The target is a gene transfer agent family protein from Symbiobacterium.

Target sequence: MQYVNIELDKPRRIRFDTNALCDAEEALGVGIGAMMNQQMGFRAIRALLWAGLRWEDRGLTLERTGRLMQQFLENGGGFDALAEKVTSALLASGLFKTQGDEGNGEAEAAT

Starting binder sequence: SLEELLKRKEEVEEIMEEVLKMQEEYDENEEIDEVLKHMAPVLIGFLQIIYNAVERKIEEAEEEN

Folding the sequences together gives this model.
Amino acid sequence: MQYVNIELDKPRRIRFDTNALCDAEEALGVGIGAMMNQQMGFRAIRALLWAGLRWEDRGLTLERTGRLMQQFLENGGGFDALAEKVTSALLASGLFKTQGDEGNGEAEAAT
Amino acid sequence: SLEELLKRKEEVEEIMEEVLKMQEEYDENEEIDEVLKHMAPVLIGFLQIIYNAVERKIEEAEEEN
């Protein structure tokens, strides 16, 4: 499984696996339809960002994740940049392959 | 630069096509994990946000010249 770098309060790494996706869905308290209906905005990104950061920060809460997002935006980041980071990490997880030609490229993100 | 933004737009379009194909294949395959099926539309939504932002930046770059 691979990760994506994001600069928040410090350099952090976003990584998704199946459990992280389940965590994000539970944090929203709703299924897929509600994600689409509730504006693909702060709530959805916060849930996914939180879930993707937890592998390195098990004490991270949704509330603290929201504050980290706020700081990111205040420091000149954009909402599109948050969406890009989350999307890149989801795609890098290898969970969304279409019967993959690329299943072999999943080396751990070791330095 | 406008050239970098146009390149990024193409990259986002290619990713969107790939995810749409994935969604169609997932809809036809009962063995795909339900969580993954649920996340395909979410990915499309995020890609749309990114695409719209890139287009706005392109428009701004064109207007400044």
């Amino acid at each position: 499984m691979q990760y994506v770098n994001i600069e928040l309060d410090k350099p952090r790494r976003i990584r998704f696996d199946t459990n992280a996706l389940c965590d994000a869905e539970e944090a929203l308290g709703v299924g897929i339809g509600a994600m689409m209906n509730q504006q693909m905005g702060f709530r959805a990104i916060r849930a996914l960002l939180w879930a993707g950061l937890r592998w390195e920060d098990r004490g991270l809460t949704l509330e603290r994740t929201g504050r980290l997002m706020q700081q990111f935006l205040e420091n000149g980041g954009g909402f599109d940049a948050l969406a890009e980071k989350v999307t890149s990490a989801l795609l890098a997880s290898g969970l969304f392959k279409t019967q993959g030609d690329e299943g072999n490229g999943e080396a751990e993100a070791a330095t | 630069s406008l050239e970098e933004l146009l390149k990024r737009k193409e990259e986002v379009e290619e990713i969107m096509e790939e995810v749409l194909k994935m969604q169609e294949e997932y809809d036809e395959n009962e063995e795909i994990d339900e969580v993954l099926k649920h996340m395909a539309p979410v990915l499309i939504g995020f890609l749309q946000i990114i695409y719209n932002a890139v287009e706005r930046k392109i428009e701004e770059a064109e207007e400044e010249n």

Every structure and outcome described here is a computed prediction, and none comes from an experiment.

The first variant combines R8->A and Y26->F in the binder's first helix. R8 forms a salt bridge with target E84, while Y26 rests against target F96 and hydrogen-bonds to the backbone of K97. Predicted binding is essentially unchanged, and the starting design is kept. The binder shifts, leaving F26 without a steady partner, but A8 meets target A107, binder I15 reaches target L91, and binder I50 reaches target T87. These nonpolar contacts may offset the lost polar ones.

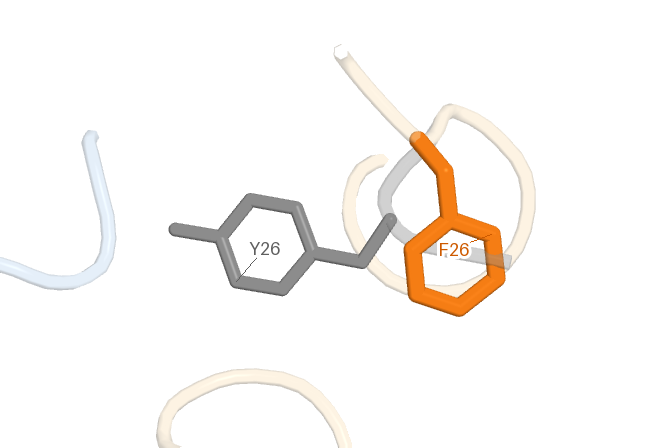
Y26->F, with the old binder laid onto the new pose and no target residue near enough to draw; in close-ups the old side chain is gray, the new one orange and target residues blue. The close-ups each come from a single predicted structure, whose polar contacts are dashed; only those that persist from model to model count as bonds in the text.

E18->Y replaces a binder glutamate that only grazes target T98. The modelled interface improves, making this the best design so far. Y18 lies against target T98 and D101 and hydrogen-bonds to the backbone of F96, while binder E25 gains a hydrogen bond to the backbone of target Q99. The benefit may come from these contacts, or simply from having an uncharged side chain in place of an acid near target D101.

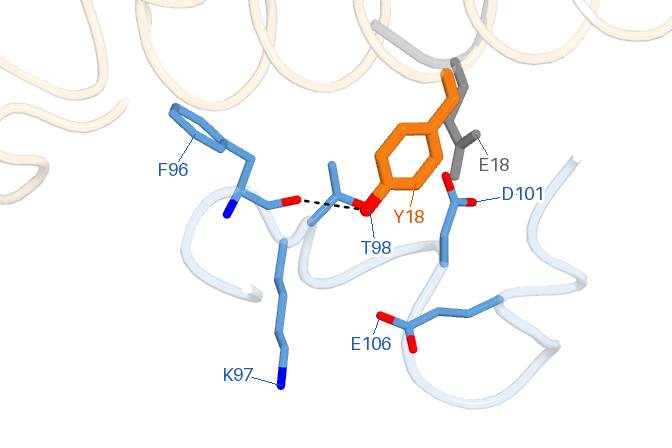
E18->Y with target F96, K97, T98, D101 and E106.

In the binder's second helix, M39->F is paired with F46->L. M39 touches target L21, L48, L90 and F96, and F46 touches target A44, I45, L48 and V86. The variant comes out far ahead in the prediction, and both mutations are carried forward. F39 keeps target L21, L48 and F96 and adds A24 and E25, giving up L90. L46 stays with target L48 and V86 and now meets M40, A83 and T87. Neighbouring binder residues also gain, with L43 reaching target L91 and I49 reaching target M40. Moving the aromatic bulk along the helix probably suits the shape of this hydrophobic surface, though neither mutation can be credited alone.

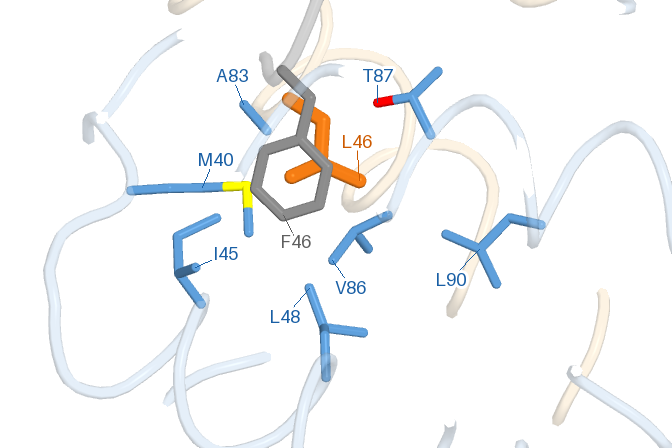
F46->L among target M40, I45, L48, A83, V86, T87 and L90.

The next variant carries M22->F and K57->Y. Binder M22 sits against target F96 and T98, and K57 makes a salt bridge with target D80. Predicted binding is sharply reduced, so both are discarded. F22 adds contact with target K97, but binder Y26 loses its hydrogen bond to that residue's backbone. Y57 hydrogen-bonds to target D80 without supplying a complementary charge. A rigid ring crowding the target loop, the loss of the ion pair, or both could be responsible.

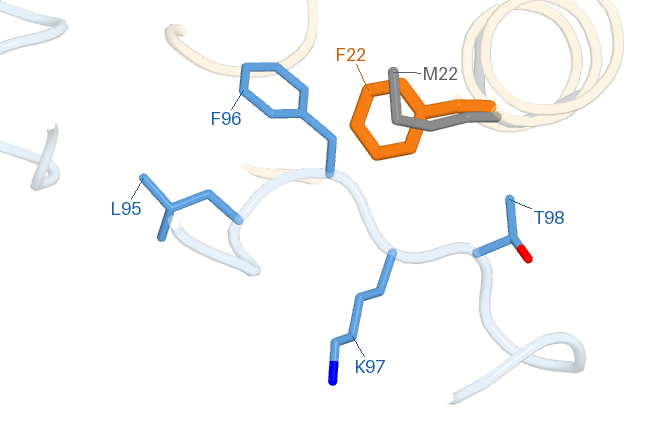
M22->F beside target L95, F96, K97 and T98.

R8->K and Y26->E again alter the binder arginine paired with target E84 and the tyrosine bound to target F96 and K97. The modelled interface deteriorates greatly, and the best design so far stands. Neither new residue finds a lasting contact. The binder shifts, its M22 leaves target F96, and its E11 comes close to the like charge of target E106. Since alanine and phenylalanine were tolerated at these positions in the starting design, the trouble may lie in putting a charge beside target F96 or in the new pose, more than in the missing salt bridge.

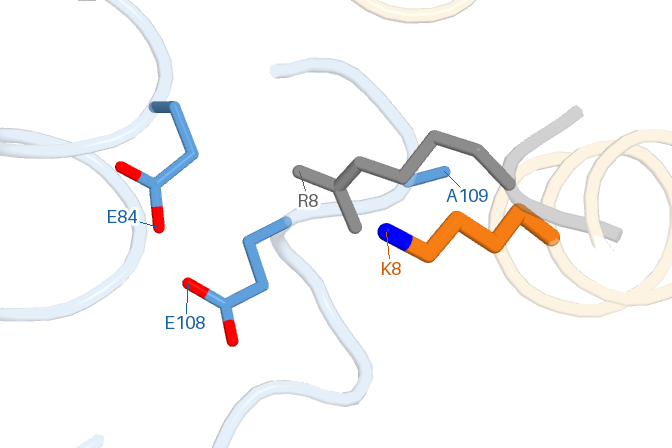
R8->K with target E84, E108 and A109.

M22->I is tried together with H38->R. Binder M22 contacts target F96 and T98, while H38 hydrogen-bonds to target E25 and leans on I32. This pair is predicted to be beneficial and joins the best design so far. R38 turns the link with target E25 into a salt bridge and still touches I32. I22 fits against target F96 and K97, and binder Y26 gains a hydrogen bond to the backbone of target L95. Charge pairing and a compact side chain next to the loop are both plausible contributors.

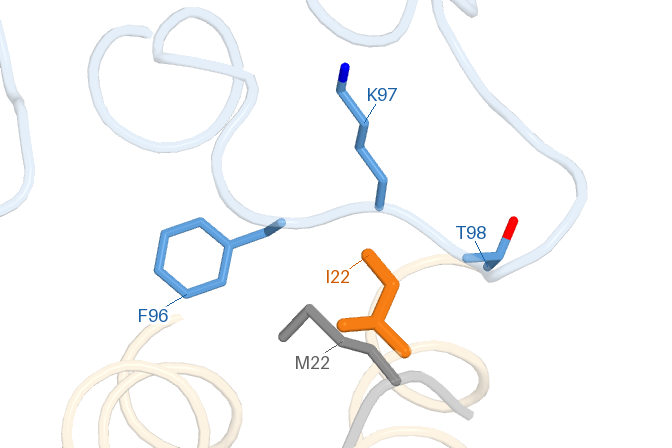
M22->I beside target F96, K97 and T98.

V35->L enlarges a binder residue that touches target L21. The variant falls behind in the prediction, and valine stays. L35 reaches target C22 and E25 as well as L21, while in the other helix binder Y18 trades its contact with target T98 for a hydrogen bond to the backbone of F96. The contacts do not clearly explain the loss, although the longer side chain may disturb how the binder sits.

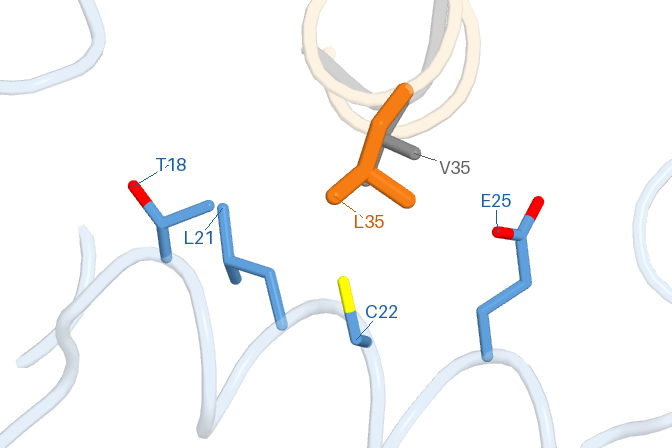
V35->L with target T18, L21, C22 and E25.

E25->R reverses the charge of the binder's own E25, which lies against target T98 and hydrogen-bonds to the backbone of Q99. The mutation is predicted to be strongly deleterious and is dropped. R25 holds no stable contact, and its neighbours loosen too: binder Y18 leaves target D101, I22 leaves target K97, and Y26 loses its bond to target L95. A carboxylate can accept a hydrogen bond from a backbone amide, which an arginine side chain cannot, so the glutamate probably helps hold this stretch of the target in place.

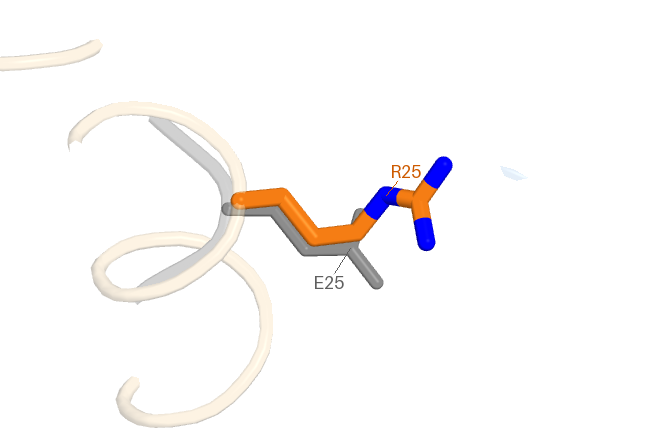
E25->R, with the old binder laid onto the new pose and no target residue near enough to draw.

L43->P changes a leucine in the binder's second helix that nestles against target L90, L91 and F96. Predicted binding is greatly reduced, and proline is not adopted. The prediction no longer places the binder on the target with any confidence. Proline lacks the amide hydrogen needed within a helix and has a short reach, so it likely distorts the helix while leaving the hydrophobic patch uncovered.

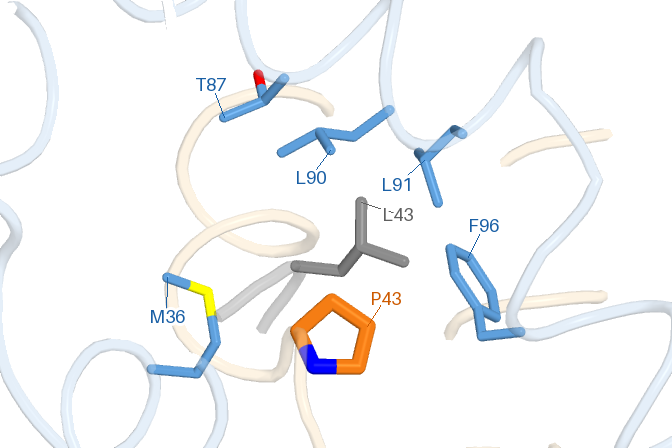
L43->P with target M36, T87, L90, L91 and F96.

Another variant joins L43->E to A53->R, changing the same leucine and a binder alanine that sits against target D80. It comes out far behind in the prediction and is set aside. Again no reliable bound arrangement emerges. Burying a carboxylate among target L90, L91 and F96 is the likelier cause, although arginine may also be too large for the alanine's place.

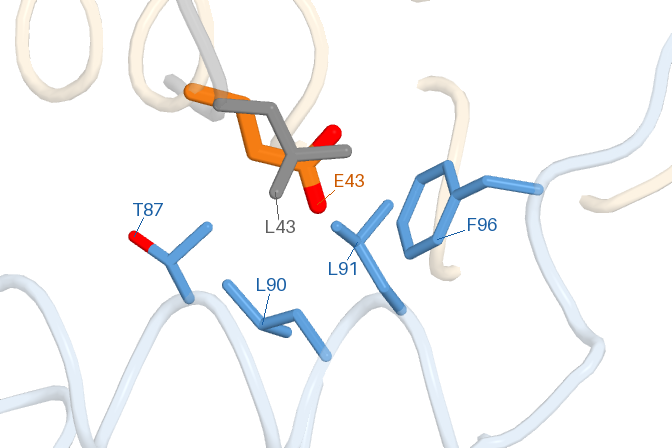
L43->E, with the variant laid onto the earlier design's pose, near target T87, L90, L91 and F96.

E17->A and L43->I follow. Binder E17 has no regular partner on the target, and L43 still meets target L90, L91 and F96. Predicted binding is improved, and both mutations are retained. I43 covers the same residues as leucine, A17 stays clear of the target, and binder L36 regains contact with target L95. Isoleucine preserves the nonpolar character this site appears to need, but the gain could come from its shape or from removing the charge at position 17.

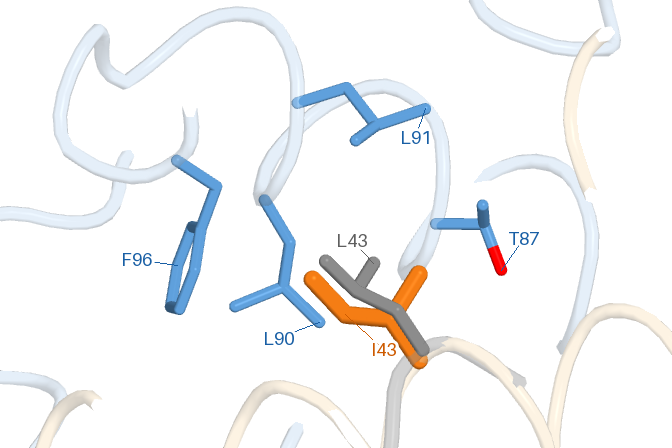
L43->I with target T87, L90, L91 and F96.

L47->T and I50->H are made together. Binder L47 rests on target T87, and I50 on target A83 and E84. The modelled interface deteriorates severely, so the original residues remain. T47 scarcely reaches target T87, H50 keeps target E84 but loses A83, and the salt bridge from binder R8 to target E84 disappears. The more polar pair probably covers this face of the target helix poorly, though the share of each mutation is unknown.

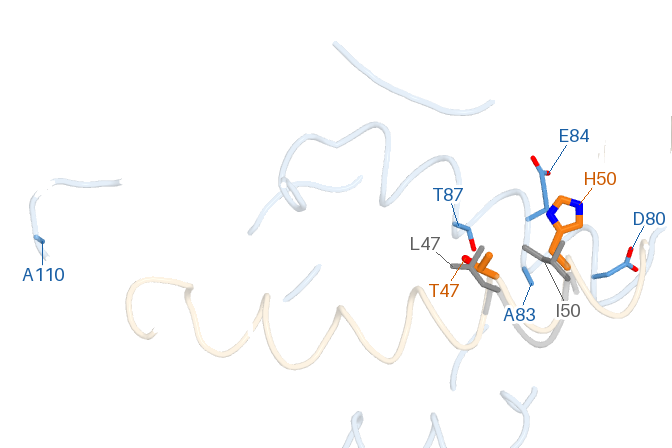
I50->H and L47->T with target D80, A83, E84, T87 and A110.

V42->I comes with E55->L. Binder V42 touches target M35, whereas E55 makes no consistent contact. The combination is predicted to be neutral and is not carried forward. I42 still touches target M35, L55 remains off the interface, and binder F39 loses target I32. The extra carbon at position 42 seems to be accommodated without adding anything useful.

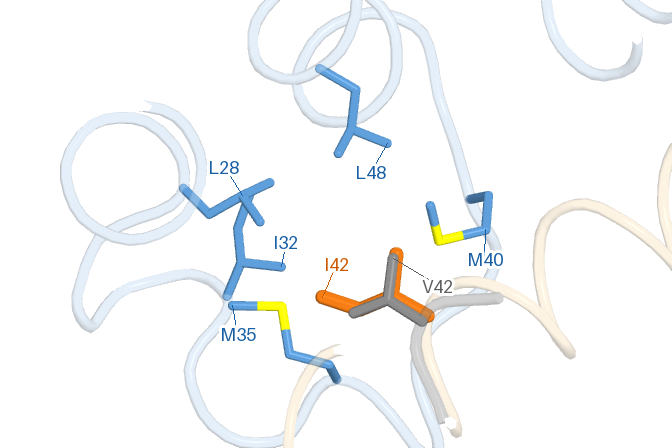
V42->I among target L28, I32, M35, M40 and L48.

Y18->I replaces the binder tyrosine lying against target T98 and D101. Predicted binding is about the same, and tyrosine stays. I18 only brushes target T98, so the ring's contacts appear dispensable at this stage. The earlier gain at this position may therefore owe more to removing glutamate than to adding tyrosine.

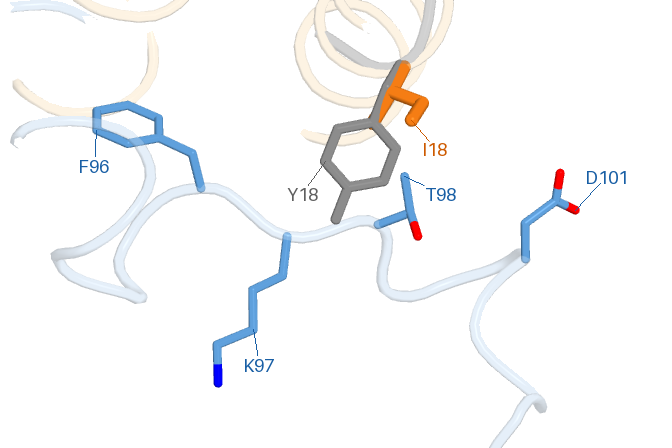
Y18->I with target F96, K97, T98 and D101.

E55->L is then made alone, at a binder position with no steady hold on the target. The prediction puts the variant level with the best design so far, which is kept. L55 likewise finds no partner. Its indifference suggests that V42->I was also close to neutral when the two were combined.

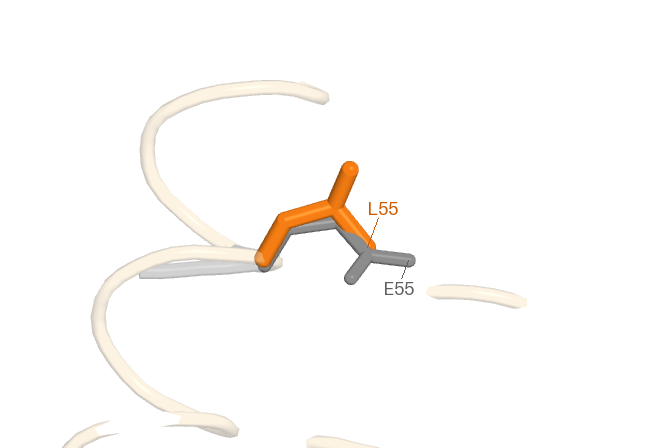
E55->L, with no target residue near enough to draw.

Y26->H is combined with I44->K. Binder Y26 lies on target F96 and hydrogen-bonds to the backbones of L95 and K97, while I44 has no stable target contact. Predicted binding drops steeply, and neither mutation is kept. Neither new side chain engages the target, binder Y18 and E25 both leave target T98, and binder E25 loses its bond to target Q99. The smaller, more polar histidine may fail to support the loop, and lysine could separately disturb the binder's own packing.

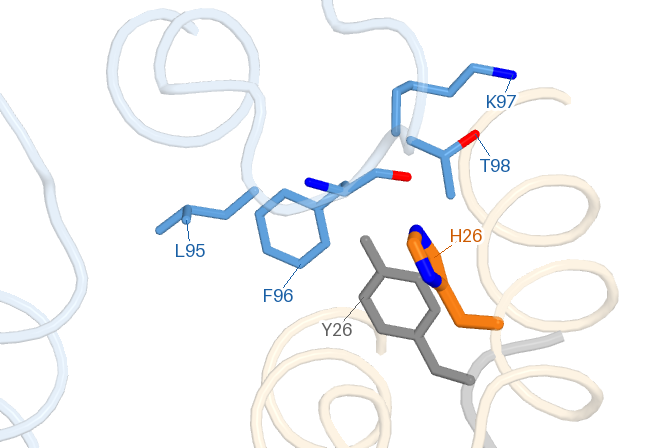
Y26->H beside target L95, F96, K97 and T98.

The best design overall carries E17->A, E18->Y, M22->I, H38->R, M39->F, L43->I and F46->L. It comes out far ahead of the start in the prediction, with a confidently modelled interface.

Final binder sequence: SLEELLKRKEEVEEIMAYVLKIQEEYDENEEIDEVLKRFAPVIIGLLQIIYNAVERKIEEAEEEN

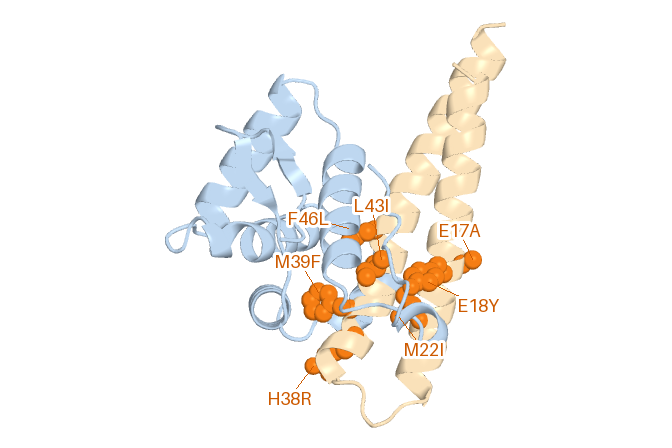
The final complex, with the target pale blue, the binder pale orange and side chains that differ from the start as orange spheres.

For this target, the predictions favor a hydrophobic face along the binder's second helix. It has phenylalanine at 39 against target L21, L48 and F96, an aliphatic residue at 43 against target L90, L91 and F96, and leucine at 46 against target M40, L48 and A83. Nonpolar residues at binder 47 and 50 cover target T87 and A83, and valine is preferred to leucine at binder 35. At the edges, binder R38 and K57 complement target E25 and D80, although neither was tested alone. The salt bridge from binder R8 to target E84 looks less essential.

The binder's first helix holds the target stretch from L95 to D101. Here the predictions favor an uncharged residue at 18, isoleucine at 22, glutamate at 25 and a large aromatic at 26, where tyrosine can also bond to the target backbone. The clearest things to avoid are proline at binder 43 and arginine at binder 25. On the evidence of paired mutations, the predictions also disfavor a charge at 43, polar residues at 47 and 50, glutamate or histidine at 26, and aromatic rings placed together at 22 and 57.